# Editing a minibinder against a RinA-family phage transcriptional regulator

The target is a RinA-family phage transcriptional regulator from Actinomycetes, or possibly one domain of it.

Target sequence: MNDHPIWDYFDYRKAAIGVLQDYATQAVILQQGDGYANELKASLTSIGSPRFDGLPRGNNRHAGEARVCSILDNLDALKARNQKAQAYMDWFNPAWESLSDDDRLVLEVFFLDDLSAEDAAVKVAEHFYVERKTAFAKKQRALARFARLLFGRD

Starting binder: SRAEEIAERIERVLELIAERDPELFRRIAGLTPADLDSEDPEQQLQPVKFIVRANINQAGDDAPAEGMLEVLEAEAEARGLDVDAVR

Predicted structure:
């Protein structure tokens, strides 16, 4: 990060935590996005067909047009979310992959595995054969190194 | 929410700066001339937006967002940019 005054309002450690939390959300969006798109596309191919419950469907052309427009609007919104999530990953991943295996494991356990801080500290402590106090110190050092990779300074 | 509205405003002003005053944007983003030679300005803008949003979302109050916006708008205005146009 640089000396520009806007960054005087920046908390590097809090921001790195926020990036890790946002990454988890973006990863879920990408994992689910193909499934949702396929479901919406399948809905387009079923418009104008008889329903499986046997009801006639020839009753309202404008209702079918409204459903198509709604589905296409949803596909556009989904595409935008997926594009933004992909841009996030393209930015995040080089920094993430530059971390040591140890730092990456520490951050995964504390921020990506959906554990309480206490449970994460126990898991890290057991993995490295250290006390919980040392596990929290490893968390802080891993965050600082990750912030440096993301923001260019810590 | 107020912080979210301010974050969106910050993003729009950053877009204006990146488009109209790439030198100012480079200084804000901490980019070197070599970084700019290899990248589309829009691609360089997106990480700054992610960072701004992460910081504001973690702050717990509106003060960081308000401070960032105040500095950003004042500097853009000093450079002759019409920040009111991007509301």
């Amino acid at each position: 990060m640089n000396d520009h005054p806007i960054w005087d309002y920046f908390d590097y450690r809090k921001a790195a935590i926020g990036v890790l939390q946002d990454y988890a959300t973006q990863a879920v969006i990408l994992q689910q996005g193909d499934g949702y798109a396929n479901e919406l596309k399948a809905s387009l191919t079923s418009i104008g067909s008889p329903r499986f419950d046997g009801l006639p469907r020839g009753n309202n052309r404008h209702a079918g047009e409204a459903r198509v427009c709604s589905i296409l609007d949803n596909l556009d919104a989904l595409k935008a979310r997926n594009q933004k999530a992909q841009a996030y990953m393209d930015w995040f991943n080089p920094a993430w992959e530059s971390l040591s295996d140890d730092d990456r494991l520490v951050l995964e356990v504390f921020f990506l595995d959906d554990l309480s801080a206490e449970d994460a500290a126990v898991k890290v402590a057991e993995h490295f054969y250290v006390e919980r106090k040392t596990a929290f110190a490893k968390k802080q050092r891993a965050l600082a190194r990750f912030a440096r990779l993301l923001f260019g300074r810590d | 929410s107020r912080a979210e509205e301010i974050a969106e405003r910050i993003e729009r002003v950053l877009e204006l700066i990146a488009e109209r005053d790439p030198e100012l944007f480079r200084r804000i983003a901490g980019l070197t001339p070599a970084d700019l030679d290899s990248e589309d300005p829009e691609q360089q803008l997106q990480p700054v937006k992610f960072i701004v949003r992460a910081n504001i979302n973690q702050a717990g109050d509106d003060a960081p967002a308000e401070g960032m916006l105040e500095v950003l708008e004042a500097e853009a205005e000093a450079r002759g940019l019409d920040v009111d146009a991007v509301r």

Every statement about binding is a prediction from a modeled interface, so structures and outcomes alike are computed rather than measured.

## Gly60→Ala

Following Gly60→Ala, the target is predicted to be bound better than by the starting design. Neither residue makes steady target contact from this binder loop, so the contacts don't explain the gain. Alanine may simply stiffen the loop. This mutant becomes the running best.

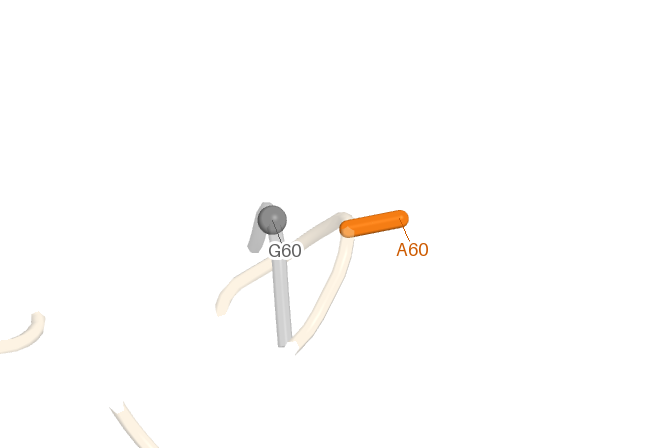
Gly60→Ala, with the old side chain gray, the new one orange and no target residue (blue in these close-ups) near enough to be drawn. Throughout, dashed lines are the polar contacts of just the one model drawn; some don't hold up in repeat predictions, and the text doesn't count them.

## Lys49→Leu, Glu66→Ala and Val71→Glu

The likely effect of these edits is that binding gets stronger. Binder positions 49 and 66 stay off the target. In helix 4, Glu71 keeps valine's packing against target Pro5 and Ile6 and adds a hydrogen bond to Tyr9, a plausible but unisolated source of the gain. Binder Asn55 also trades its hydrogen bond to the target's Tyr9 backbone for packing against Tyr12 and Ala15. All three edits carry forward.

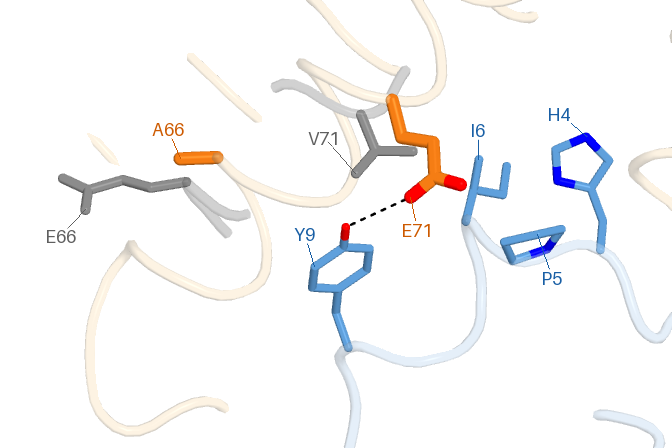
Val71→Glu and Glu66→Ala, with target His4, Pro5, Ile6 and Tyr9.

## Ala54→Glu, Asn55→Phe and Glu75→Phe

The binder bearing these edits is expected to stick far worse than the running best, and has no reliable pose. In helix 3, Ala54 lies against target Phe151 and Asn55 against Phe10, Tyr12 and Ala15, so added charge and bulk may fit poorly there. Phenylalanine also cannot make Glu75's hydrogen bond to target His4. Any of these could be responsible, and none is kept.

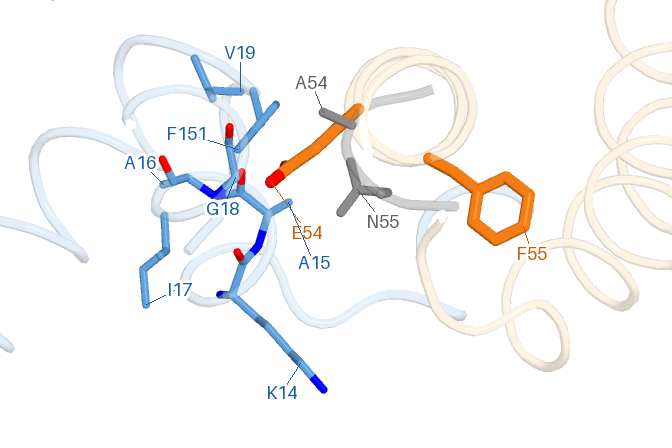
Asn55→Phe and Ala54→Glu laid onto the earlier pose, with target Lys14 through Val19 and Phe151.

## Arg27→Glu, Leu72→Met and Glu75→Lys

As long as these edits are included, the binder is predicted to badly underperform the running best. Met72 packs against target Ile6, which leucine only grazes. However, Glu27 loses arginine's faint contact with target Asn2 and His4, Lys75 gives up the His4 hydrogen bond, and binder Ile28 comes away from His4 and Ile6. A looser hold on the target's N-terminal segment probably outweighs the new packing, and the edits are dropped.

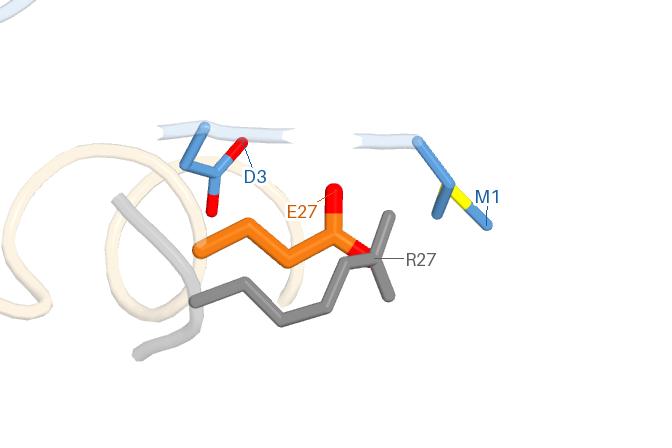
Arg27→Glu, with target Met1 and Asp3.

## Leu72→Tyr and Glu75→Gln

Here's what this pair does in the model: it sharply lowers affinity and leaves no credible pose. Tyrosine may be too large for the spot where Leu72 brushes target Ile6. Glutamine can still hydrogen-bond but lacks the charge that may help Glu75 hold target His4. The effects can't be separated, and the running best stands.

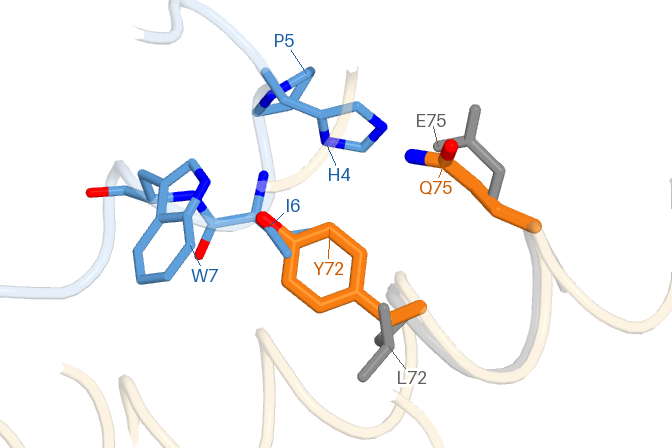
Leu72→Tyr and Glu75→Gln laid onto the earlier pose, with target His4, Pro5, Ile6 and Trp7.

## Ile28→Val, Asn55→Val and Met68→Ile

Basically, these edits push predicted binding far downward. Ile28, in helix 2, packs against target His4, Ile6 and Trp7 and has a backbone hydrogen bond to Trp7, whereas Val28 makes no steady contact. Ile68 keeps target Ile6 and Phe10 but loses Trp7, and Val55 keeps Phe10 and Tyr12 but loses Ala15. Reduced reach around Trp7 looks the likeliest cause. The mutant is set aside.

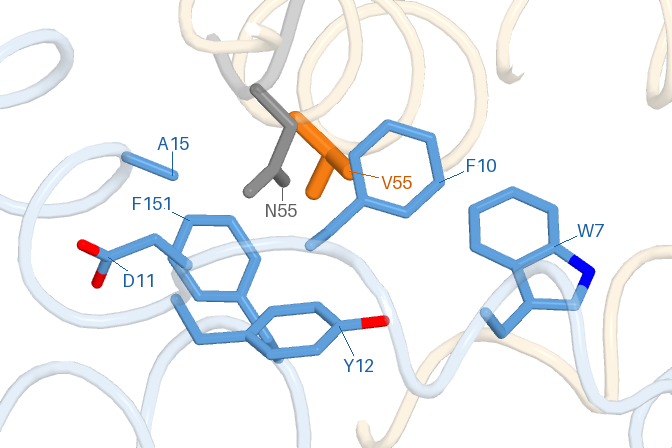
Asn55→Val, with target Trp7, Phe10, Asp11, Tyr12, Ala15 and Phe151.

## Ile28→Glu and Ile51→Val

Following these edits, the target is expected to be bound far worse than by the running best, with no dependable pose. Both isoleucines touch target Trp7, and Ile51 also reaches Trp91 and Phe151. Putting a charge at one side of this hydrophobic patch and trimming a methyl group at another probably undermines its packing. Both isoleucines stay.

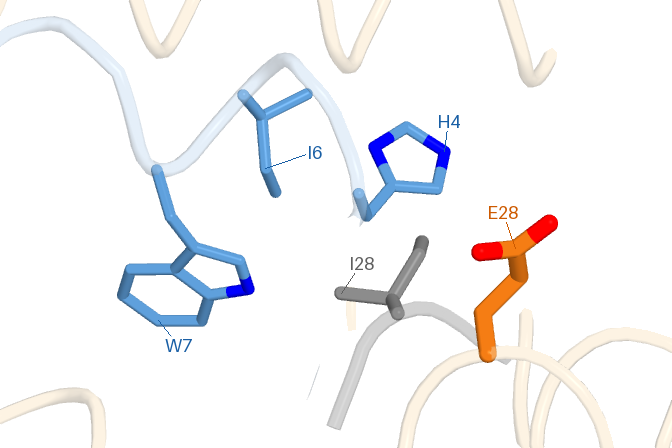
Ile28→Glu laid onto the earlier pose, with target His4, Ile6 and Trp7.

## Asn55→Gln

The likely effect of Asn55→Gln is that binding gets much weaker. Glutamine hydrogen-bonds to the target backbone at Tyr9 and Asp11 and still touches Phe10, but it gives up Tyr12 and Ala15. Binder Ile56 and Pro64 also lose packing against target Phe10 and Tyr9, respectively. The longer side chain seems to disturb the local fit by more than its hydrogen bonds repay, and it is not kept.

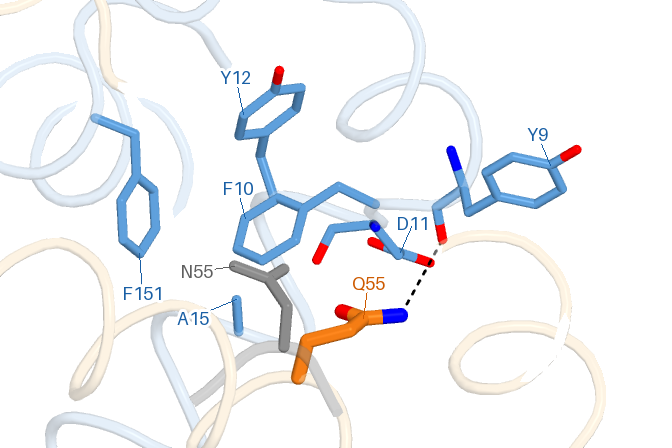
Asn55→Gln, with target Tyr9 through Tyr12, Ala15 and Phe151.

## Val48→Tyr and Ile51→Met

The binder bearing this helix 3 pair is predicted to stick far worse than the running best. Tyr48 packs against target Trp7, as valine does. Met51 keeps Trp7 and Phe151 but exchanges Trp91 for Tyr12, while binder Ile28 and Glu71 both lose target Ile6. Compact, branched side chains may seat this helix better, so Val48 and Ile51 remain.

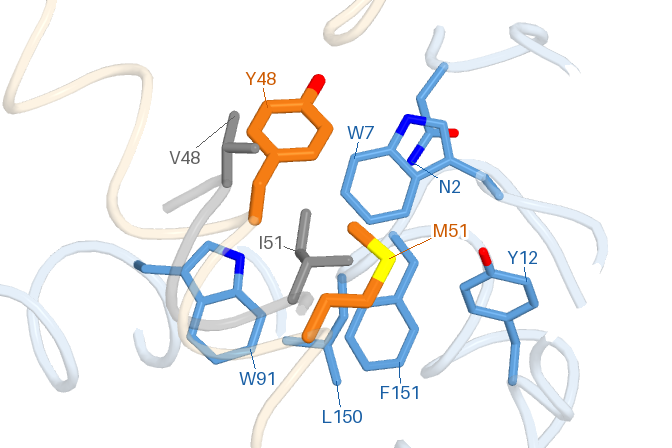
Ile51→Met and Val48→Tyr, with target Asn2, Trp7, Tyr12, Trp91, Leu150 and Phe151.

## Asn55→Val and Val86→Leu

As long as these edits are included, the binder is expected to outbind the running best. Val55 packs against target Phe10 and Tyr12 without asparagine's Ala15 contact, and loop position 86 stays clear of the target. A small nonpolar group may suit those rings, though neither edit is isolated. Val55's earlier poor showing therefore probably owes more to the accompanying edits at 28 and 68. This mutant becomes the running best.

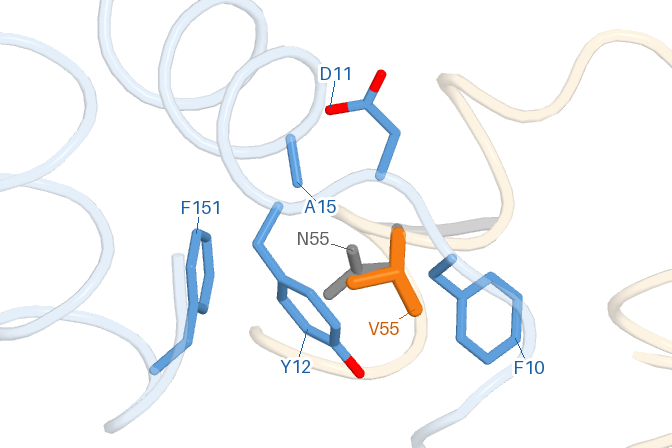
Asn55→Val, with target Phe10, Asp11, Tyr12, Ala15 and Phe151.

## Gly67→Ala and Glu71→Asp

Here's what these edits do to the binder: they raise its predicted affinity. Ala67 packs against target Tyr9, which glycine hardly reaches, and the shorter Asp71 keeps both the hydrogen bond and the packing with that tyrosine. Alanine may also steady helix 4. The pair plausibly fits Tyr9 more snugly, and both edits carry forward.

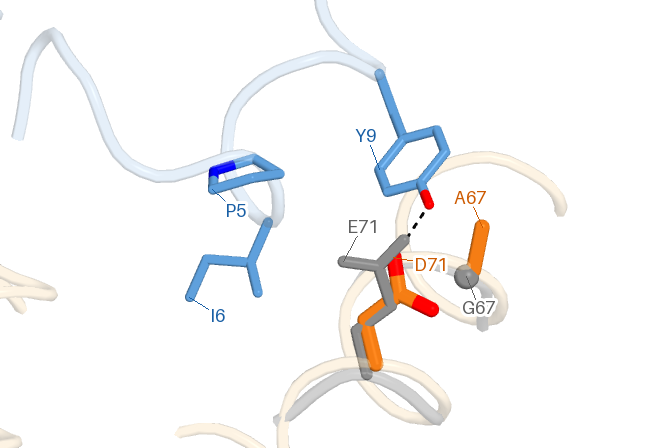
Glu71→Asp and Gly67→Ala, with target Pro5, Ile6 and Tyr9.

## Gln58→Asn

Basically, Gln58→Asn pushes computed binding steeply downward. From helix 3, Gln58 lies along target Lys14, Ala15 and Gly18, while asparagine reaches only Ala15. Binder Ala54 also loses target Phe151, and Ala29 loses its backbone hydrogen bond to Met1. Since the amide is unchanged, length appears to be what matters. Gln58 stays.

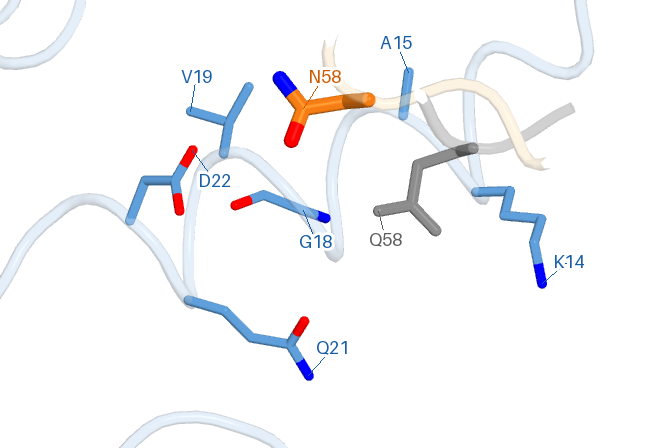
Gln58→Asn, with target Lys14, Ala15, Gly18, Val19, Gln21 and Asp22.

## Thr32→Tyr, Val52→Trp and Pro64→Ile

Following these edits, the target is predicted to be bound far worse than by the running best. Tyr32 makes a new contact with target Trp91, and Trp52 extends from Trp7 to Ile6 and Phe10. But the pose shifts, and Ile64 only skims target Tyr9, where proline packs against Tyr9 and Phe10. The large rings may displace the binder from a better fit. None is retained.

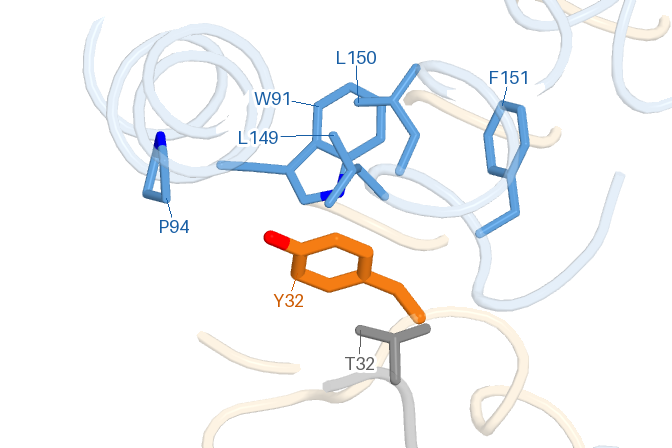
Thr32→Tyr, with the old binder laid onto the new pose beside target Trp91, Pro94, Leu149, Leu150 and Phe151.

## Phe50→Glu and Asp71→Glu

The likely effect of this pair is that binding gets much weaker, and no convincing pose emerges. Phe50, in helix 3, packs against target Lys84, Ala87, Tyr88 and Trp91, a largely nonpolar surface ill suited to a carboxylate. Glu71 hydrogen-bonds to target Tyr9 in earlier designs, so losing the phenyl ring is the stronger suspect. Both edits are discarded.

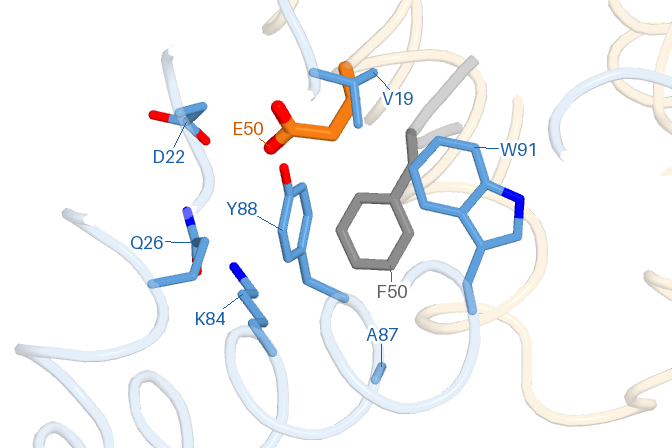
Phe50→Glu, with target Val19, Asp22, Gln26, Lys84, Ala87, Tyr88 and Trp91.

## Arg27→Tyr and Glu75→Arg

The binder bearing these edits is modeled as sticking far worse than the running best. Tyr27 grazes target Asp3 instead of His4. Arg75 replaces the His4 hydrogen bond with one to the Asn2 backbone and packs against Met1 and Ile6. The pose shifts, and binder Ile28 loses His4 too. The new contacts apparently can't make up for releasing that histidine, and the running best is unchanged.

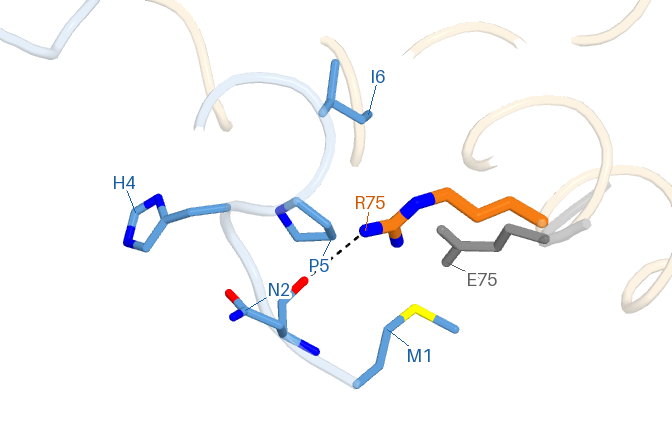
Glu75→Arg, with target Met1, Asn2, His4, Pro5 and Ile6.

## Ala54→Met and Met68→Tyr

As long as this pair is included, the binder is predicted to fall far short of the running best, without a trustworthy pose. Ala54 sits against target Phe151, and flexible Met68 fits among Ile6, Trp7 and Phe10. Either larger replacement could crowd its site, so both originals remain.

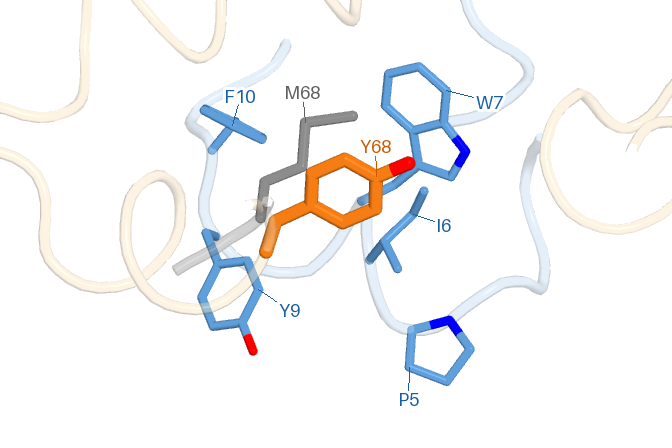
Met68→Tyr laid onto the earlier pose, with target Pro5, Ile6, Trp7, Tyr9 and Phe10.

## Gly30→Met, Leu31→Met and Phe50→Tyr

Here's what these edits do: they greatly lower predicted affinity, and the pose becomes uncertain. Binder Gly30 and Leu31 only brush target Met1, but replacing them could reshape their loop. Tyr50 adds a hydroxyl to the ring that packs beside target Tyr88 and Trp91, where it may lack room or a partner. The cause is unresolved, and the edits are dropped.

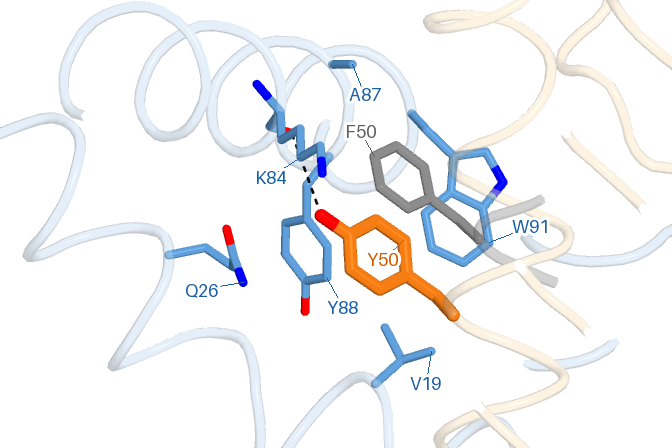
Phe50→Tyr, with target Val19, Gln26, Lys84, Ala87, Tyr88 and Trp91.

## The final design and what the target favors

The best design is the mutant that introduces Gly67→Ala and Glu71→Asp. Relative to the start, it carries Lys49→Leu, Asn55→Val, Gly60→Ala, Glu66→Ala, Gly67→Ala, Val71→Asp and Val86→Leu. It is predicted to bind far better, with a confidently modeled interface.

Final binder: SRAEEIAERIERVLELIAERDPELFRRIAGLTPADLDSEDPEQQLQPVLFIVRAVINQAADDAPAAAMLEDLEAEAEARGLDVDALR

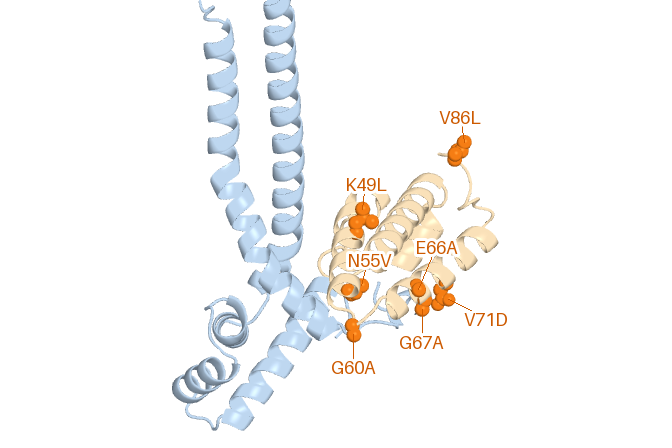
The final complex, with the target pale blue, the binder pale orange and the side chains that differ from the start as orange spheres.

The predictions favor close hydrophobic packing on the target's aromatic residues. Binder Ile28, Val48, Ile51, Val52 and Met68 surround target Trp7, while Phe50 lies against Tyr88 and Trp91. Small side chains suit binder positions 54 and 55, with alanine against target Phe151 and valine against Phe10 and Tyr12. Pro64 and Ala67 pack against target Tyr9.

Among the polar positions, the predictions favor an acid at binder position 71 to hydrogen-bond with target Tyr9, Glu75 for His4, and glutamine's full reach at 58 along Lys14, Ala15 and Gly18. They disfavor shortening Gln58 or putting glutamine at 55. Less certainly, because those edits come in groups, they argue against replacing Glu75, charging or trimming the hydrophobic core of the interface, and adding bulk where the fit is already close.